A tryptophan set in a helix, in the company of several tyrosines, marks this site on a ferric siderophore reductase C-terminal domain-containing protein from Vibrionaceae. The binder is a nanobody. None of these designs has been made or tested, so all structures and binding effects are predictions.

Target: MSTDPFFEHLFDYSKQVTPYLSGSIAPMPEEFSNEYFLHIDYPCSQNIQQLYKSIERAHPEAGSAYWLTRTWDLLCWQPVYVSFISIYALHGLPNVAHIRQEIQSQFVAGYSFDSTDHIHASEAELIEKAGKQLQQLFAFFREEMSQWTRIRPGFTNHLFADGILGCLVKLSNFAPQMPNAYLIEQASLWLSACNLSEKHLNGLSVNEESGDLTLVRTSCCLVYKCDGRELCLDCPRHPENKR

Starting nanobody: QVQLVESGGGLVQAGGSLRLSCAASGNNGNFTKWGWYRQTPGSQRELVATIARSRTKSAGNTNYVDSVKGRFTISGDNAKNTVYLQMSSLKPEDTAVYYCNLELIFDPRDPNNNYWGQGTQVTVSS

Here is the predicted structure of the unmutated complex.
Amino acid sequence: MSTDPFFEHLFDYSKQVTPYLSGSIAPMPEEFSNEYFLHIDYPCSQNIQQLYKSIERAHPEAGSAYWLTRTWDLLCWQPVYVSFISIYALHGLPNVAHIRQEIQSQFVAGYSFDSTDHIHASEAELIEKAGKQLQQLFAFFREEMSQWTRIRPGFTNHLFADGILGCLVKLSNFAPQMPNAYLIEQASLWLSACNLSEKHLNGLSVNEESGDLTLVRTSCCLVYKCDGRELCLDCPRHPENKR
Amino acid sequence: QVQLVESGGGLVQAGGSLRLSCAASGNNGNFTKWGWYRQTPGSQRELVATIARSRTKSAGNTNYVDSVKGRFTISGDNAKNTVYLQMSSLKPEDTAVYYCNLELIFDPRDPNNNYWGQGTQVTVSS
């Protein structure tokens, strides 16, 4: 019961992907909630605003577009990564919409589930269910942030698509036996499941010289606005990626 | 803070060999792939070779641009947190500054997921 093989493997694979993706099964705390976490059933508007302000304090020179983009990406990365690991490594899916995420002083890392509920299904069915759960969770984050900032679905959907497609590129590096054609088909399935425009597929391509699957993001991460930073290789503003 | 330090560049005659090294620190084993890139004055930085991290301890997948296939070999040593580029049968057109690149999986502490070394000059005389 408390030691579920699916979740044991999920947590082990998570740490193999990155040590920052640390998961556990843990009950929700009965005390409230002034603790620094994110969960769809708990108001977190102030927690997110505090994270945003900590990013502003760290890089006051970078501007509000950067602070907002960085905040959003920090809220969203663990649900996307957990979904990908669950589906592609474990052929299952937990209730990702109910993921608990730990807020650190300037970032988000660490996650938990308060239940061992999960499903196994066909890959396409798992992607469809994950897309719906991610949409639900990210709509919740957007509603919470809207209490103190203007945040539009178009802006967040571009970052959502970039996150999904970015994880497909990472998957190609970890599982080189998956052909590029398969991964591009998976991209179409994910965009549909997340109710995102198929035009985001235009950012994916196979590098003709290396054979690598690559992504040019729809939205710039804006990290170059921080002192001492450069444009990311997948940034649409990068000279090699301009059209 | 992630740092990359290249070494092994220099002057060599056409047909000769060099071995470039790049050692990383501060990434805590958190990466998806290494890359070697090169740049000549007035040109954009171009890909030379990549090697992916292997989950199974076998060598990761490698990719090369056509102009270096059969002459260059990329390899990694995870225990030393280091990537190498063995260059042989060098040609004058291989003359460039060579940069190593480390792509992180995702670092929630720092939005910069790609790190670059300072570069090492390779000059191939005819």
């Amino acid at each position: 019961m408390s030691t579920d093989p699916f979740f044991e493997h999920l947590f082990d694979y998570s740490k193999q992907v990155t040590p920052y993706l640390s998961g556990s099964i843990a009950p929700m705390p009965e005390e409230f909630s002034n603790e620094y976490f994110l969960h769809i059933d708990y108001p977190c508007s102030q927690n997110i605003q505090q994270l945003y302000k900590s990013i502003e304090r760290a890089h006051p020179e970078a501007g509000s577009a950067y602070w907002l983009t960085r905040t959003w990406d920090l809220l969203c990365w663990q649900p996307v990564y957990v979904s990908f690991i669950s589906i592609y490594a474990l052929h299952g899916l937990p209730n990702v919409a109910h993921i608990r995420q730990e807020i650190q002083s300037q970032f988000v890392a660490g996650y938990s589930f308060d239940s061992t509920d999960h499903i196994h299904a066909s890959e396409a069915e798992l992607i469809e269910k994950a897309g719906k759960q991610l949409q639900q969770l990210f709509a919740f984050f957007r509603e919470e942030m809207s209490q103190w900032t203007r945040i539009r679905p178009g802006f967040t959907n571009h970052l959502f698509a970039d996150g999904i497609l970015g994880c497909l590129v990472k998957l190609s590096n970890f599982a080189p036996q998956m052909p590029n054609a398969y991964l591009i088909e998976q991209a179409s399935l994910w965009l549909s499941a997340c109710n995102l425009s198929e035009k985001h597929l235009n950012g994916l391509s196979v590098n003709e010289e290396s054979g690598d699957l690559t992504l040019v993001r729809t939205s710039c991460c804006l990290v170059y606005k921080c002192d001492g930073r450069e444009l990311c290789l997948d940034c649409p503003r990068h000279p090699e990626n301009k059209r | 803070q992630v740092q990359l330090v290249e070494s092994g560049g220099g002057l060599v005659q056409a047909g000769g060999s060099l071995r470039l090294s790049c050692a990383a620190s501060g990434n805590n084993g958190n990466f998806t792939k290494w890359g070697w890139y090169r740049q000549t004055p007035g040109s954009q930085r171009e890909l030379v070779a990549t090697i992916a991290r292997s989950r199974t301890k076998s060598a990761g997948n490698t990719n090369y641009v056509d102009s270096v296939k059969g002459r260059f070999t990329i390899s990694g040593d995870n225990a030393k947190n280091t990537v190498y580029l063995q260059m042989s049968s060098l040609k004058p057109e291989d003359t460039a500054v060579y940069y190593c690149n480390l792509e992180l999986i995702f670092d929630p502490r720092d939005p910069n997921n790609n790190y670059w070394g300072q570069g090492t000059q390779v000059t191939v005389s005819s």

Numbering runs sequentially along each chain, without an antibody scheme. Each mutant is built on the best design so far, called the working design.

## Mutant 1

N101D and P111L alter CDR3, where Asn101 grazes the target's Leu233 and Pro111 rests against its Tyr66, Arg70 and Val223. Is the mutant predicted to bind more tightly?

No, far less tightly, and no reliable pose emerges. Leucine may crowd its neighbors, but the new charge at 101 could also be responsible.

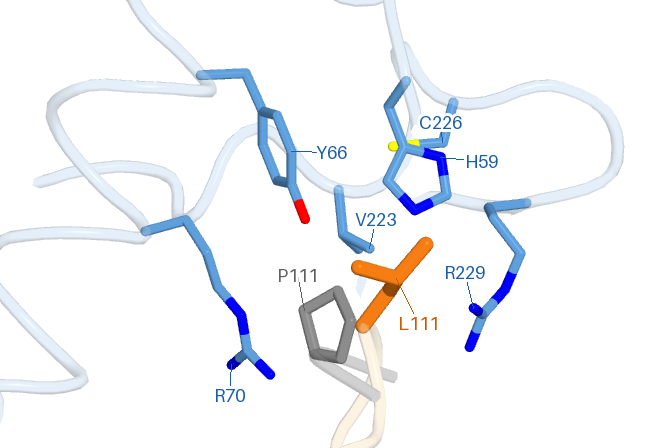
P111L near the target's Tyr66, Arg70 and Val223, with the old side chain gray, the new one orange and target residues blue. Dashes in these pictures mark polar contacts in a single prediction; a bond that most other predictions lack is treated as absent in the text.

## Mutant 2

N101D, again beside the target's Leu233, joins P108E and R109S. In CDR3, Pro108 lies against the target's Tyr20, Trp77, Phe107 and Ala109, and Arg109 hydrogen-bonds to Tyr20. Is the combination neutral for predicted binding?

No, it is highly detrimental, leaving the pose uncertain. Two added carboxylates and a lost arginine may suit this aromatic surface poorly.

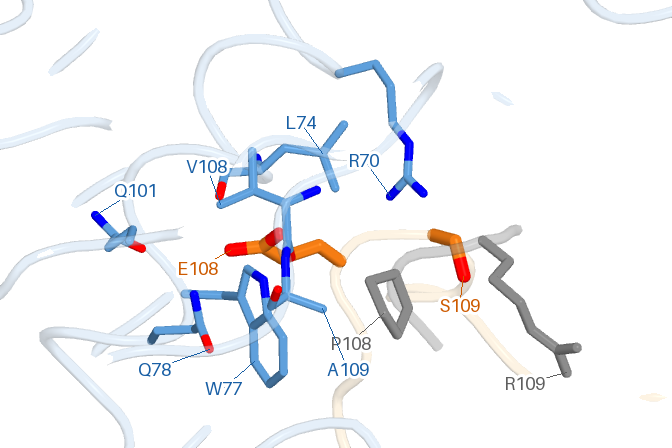
P108E and R109S overlaid on the earlier pose, near the target's Arg70 and Trp77.

## Mutant 3

I105Q and P108F replace CDR3's Ile105, nestled among the target's Val17, Tyr81, Lys170 and Phe174, and Pro108, beside its Trp77. Is the predicted effect affinity-enhancing, affinity-reducing or neutral?

Strongly affinity-reducing, with no convincing placement. Glutamine brings an amide into a largely hydrophobic patch, and phenylalanine may be too bulky.

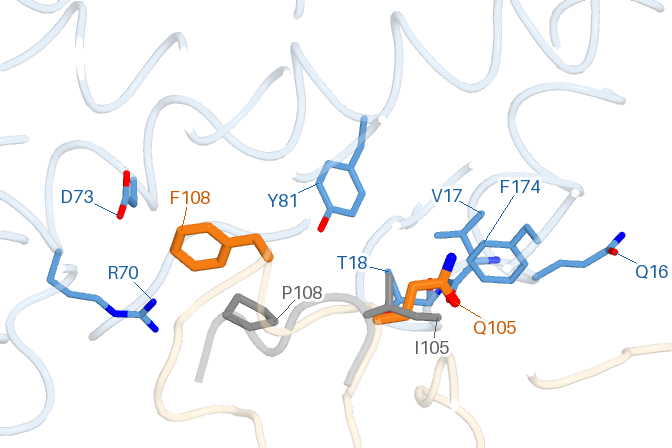
I105Q and P108F overlaid on the earlier pose, near the target's Val17, Arg70 and Tyr81.

## Mutant 4

K33L replaces a CDR1 lysine that forms a salt bridge with the target's Asp212. Does it undermine the working design's predicted binding?

Yes, severely, and no dependable pose remains. Leucine cannot pair with aspartate, though it might also disturb the nanobody's own loops.

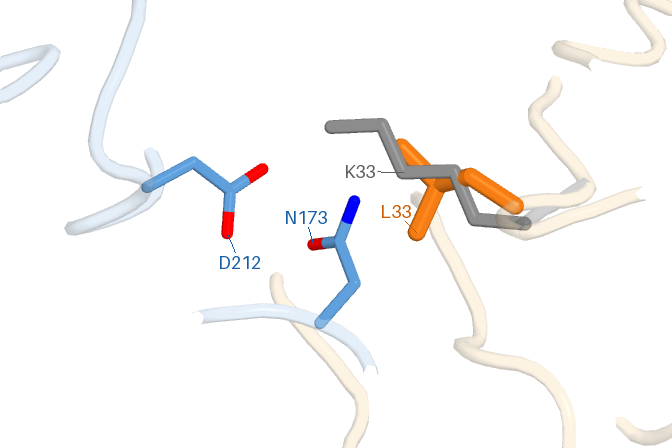
K33L overlaid on the earlier pose, near the target's Asn173 and Asp212.

## Mutant 5

F106V and P111D change CDR3's Phe106, which leans on the target's Trp77 and Tyr81, and Pro111, against its Tyr66, Arg70 and Val223. Should we expect tighter binding?

No, much weaker binding is predicted, without a settled pose. Valine offers less surface than an aromatic ring, and aspartate may be costly to bury.

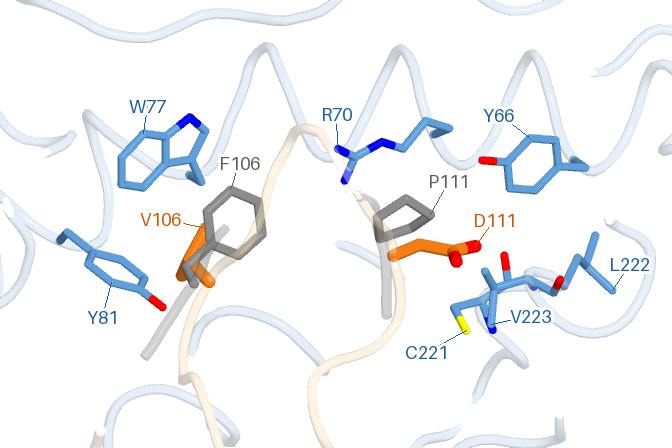
F106V and P111D overlaid on the earlier pose, near the target's Tyr66, Trp77 and Tyr81.

## Mutant 6

T56I and P111G replace CDR2's Thr56, which has no lasting target contact, and Pro111, against the target's Tyr66, Arg70 and Val223. Is this neutral in the model?

No, it is beneficial, and both substitutions enter the working design. Ile56 stays out of steady contact, and Gly111 only brushes proline's former partners. Elsewhere, the binder's Asn30 and Ser54 meet the target's Thr18 and Pro176, and its Thr32 hydrogen-bonds to the target's Asn173. Glycine may let CDR3 settle more easily, although its effect is not isolated.

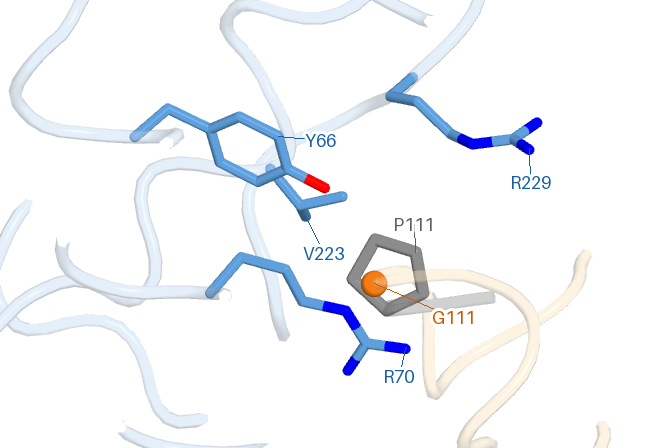
P111G near the target's Tyr66, Arg70 and Val223.

## Mutant 7

F106I and G111Q replace Phe106, now against the target's Asp73, Leu74 and Trp77, and Gly111, which skims its Tyr66, Arg70 and Val223. Does predicted affinity rise, fall or hold?

It falls. Ile106 contacts the target's Trp77 and Tyr81, and Gln111 hydrogen-bonds to its Tyr66, but the binder's Asn28, Thr32 and Arg53 lose hydrogen bonds. A local gain seems to cost fit elsewhere.

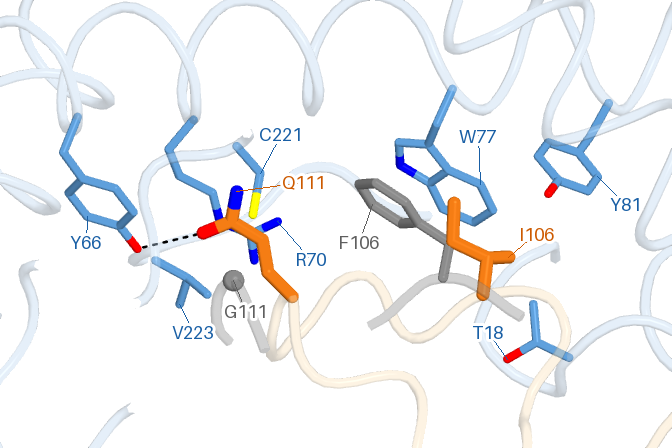
F106I and G111Q near the target's Tyr66, Trp77 and Tyr81.

## Mutant 8

K33L and R109P replace Lys33, now only grazing the target's Asn173 and Asp212, and Arg109, hydrogen-bonded to its Tyr20. Do they erode the modelled binding?

Yes, badly. Pro109 makes a backbone hydrogen bond to the target's Arg70, but the pose shifts and the binder's Asn28 and Thr32 lose hydrogen bonds. Proline may constrain CDR3. With the salt bridge already absent, any harm from K33L here would need another explanation.

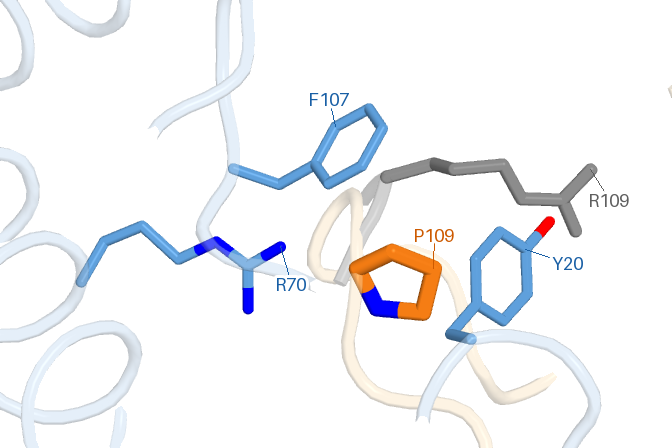
R109P near the target's Tyr20, Arg70 and Phe107.

## Mutant 9

N101K, F106M and N112W all lie in CDR3. Asn101 brushes the target's Leu233, Phe106 meets its Asp73, Leu74 and Trp77, and Asn112 its Arg229. Is the computed binding tighter?

No, far looser. Lys101 adds little, Met106 contacts the target's Thr18, Trp77 and Tyr81, and Trp112 reaches its Glu230. The nanobody shifts, and its Arg45 loses a salt bridge to Glu230, perhaps displaced by the bulky tryptophan.

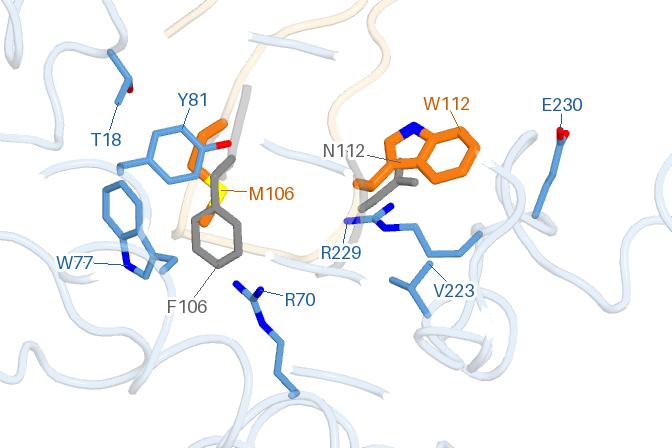
F106M and N112W near the target's Trp77, Arg229 and Glu230.

## Mutant 10

S58G and G111P replace CDR2's Ser58, which has no steady target partner, and Gly111, lightly touching the target's Tyr66, Arg70 and Val223. Is the pair predicted to be neutral?

No, it is very detrimental. Gly58 makes no lasting contact, while Pro111 regains its packing on those three residues. The contacts do not explain the loss, which may reflect a stiffer CDR3 or a looser CDR2.

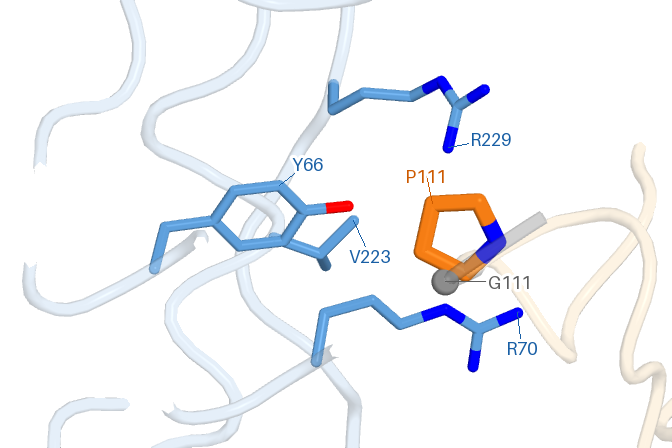
G111P near the target's Tyr66, Arg70 and Val223.

## Mutant 11

P108R replaces the proline lying against the target's Tyr20, Trp77, Phe107 and Ala109. Does the model class it as affinity-enhancing, affinity-reducing or neutral?

Sharply affinity-reducing. Arg108 forms a salt bridge with the target's Asp73 but approaches its positively charged Lys170. The pose shifts, and the binder's Asn28, Asn30 and Thr32 lose contacts. Arginine's length and charge probably outweigh the new ion pair.

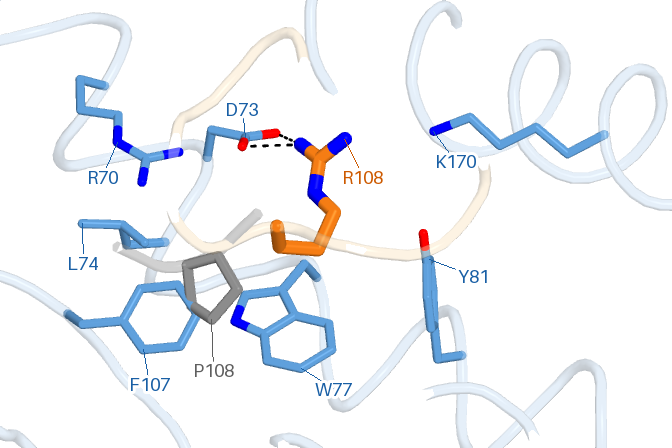
P108R near the target's Asp73, Trp77 and Lys170.

## Mutant 12

F106R replaces the ring resting on the target's Asp73, Leu74 and Trp77. Does it undercut the working design's predicted binding?

Yes, greatly, and no trustworthy pose is found. Despite the nearby aspartate, this spot appears to favor an aromatic ring, which fits the earlier results with valine, isoleucine and methionine.

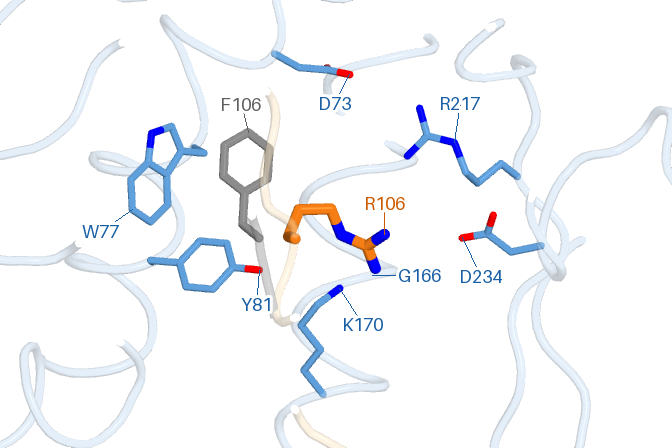
F106R overlaid on the earlier pose, near the target's Asp73, Trp77 and Lys170.

## Mutant 13

D107T and G111D replace CDR3's Asp107, which has a backbone hydrogen bond to the target's Arg70, and Gly111, skimming its Tyr66, Arg70 and Val223. Is tighter binding predicted?

No, much weaker. Thr107 loses that bond and just grazes the target's Thr18 and Tyr20, while Asp111 gains a backbone hydrogen bond to its Arg229. The pose shifts and CDR1 trades contacts, suggesting that moving the charge reshapes CDR3.

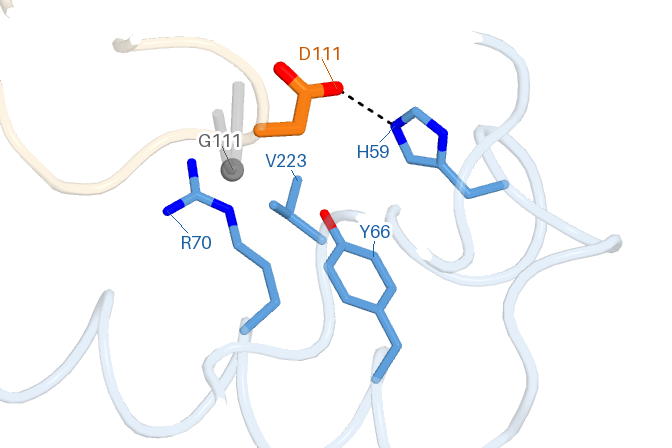
G111D near the target's His59, Tyr66 and Arg70.

## Mutant 14

A52T enlarges a CDR2 alanine that sits against the target's Asn173. Is it neutral for computed binding?

No, it is beneficial and is carried forward. Thr52 keeps that contact. The binder's Thr32 and Glu103 gain contacts with the target's Lys170, and its Val65 with the target's Glu209, although Ser54 leaves the target's Pro176. The slightly larger side chain may seat the neighboring loops better.

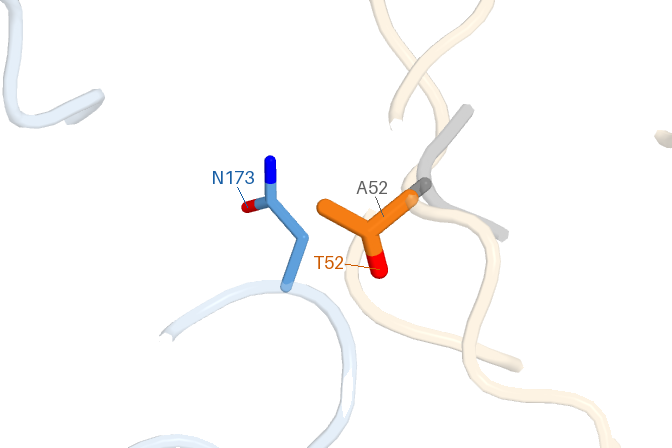
A52T beside the target's Asn173.

## Mutant 15

S54G, P108Q and R109T span two loops. CDR2's Ser54 brushes the target's Asn173 and Phe174. Pro108 and Arg109 both contact its Tyr20 and Phe107, and Pro108 also its Trp77 and Ala109. Does the trio enhance, reduce or preserve predicted affinity?

It enhances it, and all three join the working design. Gly54 bonds backbone to backbone with the target's Asn173. Gln108 hydrogen-bonds to the target's Tyr20 and keeps the backbone bond to its Arg70, while Thr109 adds a backbone bond to its His59. Uncharged glutamine may fit where glutamate and arginine do not, but the credit cannot be divided.

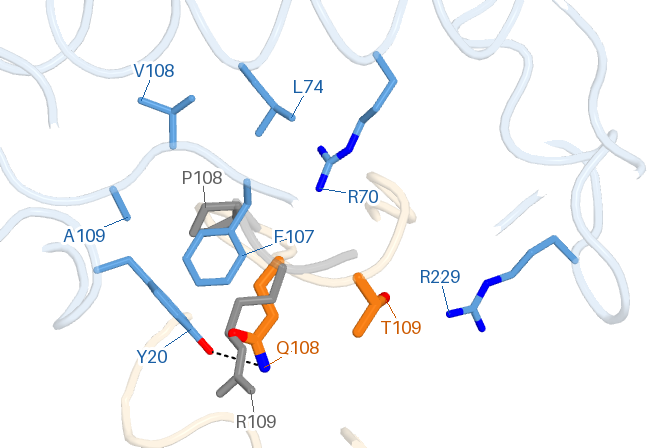
P108Q and R109T near the target's Tyr20, Arg70 and Phe107.

## Mutant 16

N28F and T32Y in CDR1 accompany Y115D in CDR3. Asn28 grazes the target's Pro19, Thr32 hydrogen-bonds to its Asn173 and the backbone of Lys170, and Tyr115 hydrogen-bonds to its Arg229. Do these substitutions undermine predicted binding?

Yes, heavily, leaving no credible pose. Tyrosine may not fit threonine's snug position, though either other substitution could contribute.

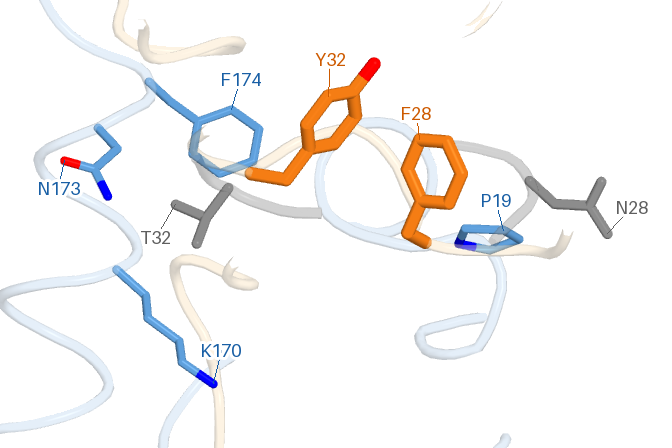
N28F and T32Y overlaid on the earlier pose, near the target's Pro19, Lys170 and Asn173.

## The resulting design

Mutant 15 is the best overall, with a confidently modelled interface and far better predicted binding than the start. It carries A52T, S54G, T56I, P108Q, R109T and P111G.

Final nanobody: QVQLVESGGGLVQAGGSLRLSCAASGNNGNFTKWGWYRQTPGSQRELVATITRGRIKSAGNTNYVDSVKGRFTISGDNAKNTVYLQMSSLKPEDTAVYYCNLELIFDQTDGNNNYWGQGTQVTVSS

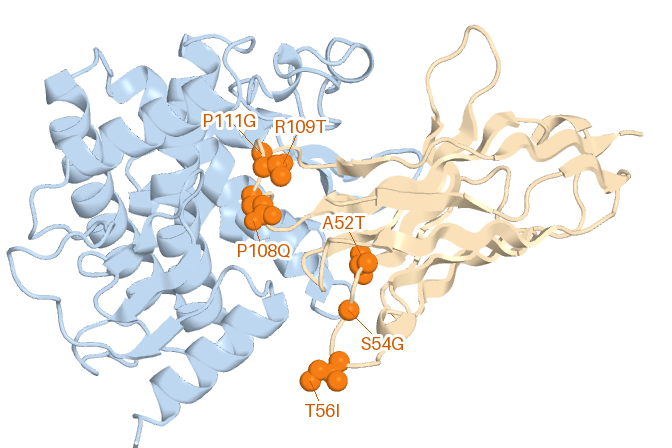
The final complex, with the target pale blue, the binder pale orange and side chains that differ from the start as orange spheres.

## What the target wants

The predictions favor a hydrophobic center in CDR3, with the binder's Ile105 against the target's Val17, Tyr81 and Phe174, and its aromatic Phe106 against the target's Tyr20, Leu74, Trp77 and Phe107. Nearby they favor uncharged polar residues at binder positions 108 and 109 and glycine at 111, though these are tested only in combinations.

Around the target's Lys170 and Asn173, small side chains fare best: threonine at binder positions 32 and 52, and glycine at 54. At the rim, the binder's Asp110 and Arg45 pair with the target's Arg229 and Glu230.

The clearest substitutions to avoid are leucine at 33 and arginine at 106 or 108, each predicted to be very damaging alone. Every mutant that replaces Phe106 or puts a side chain larger than glycine's into 111 also fares worse, even when it gains a local contact.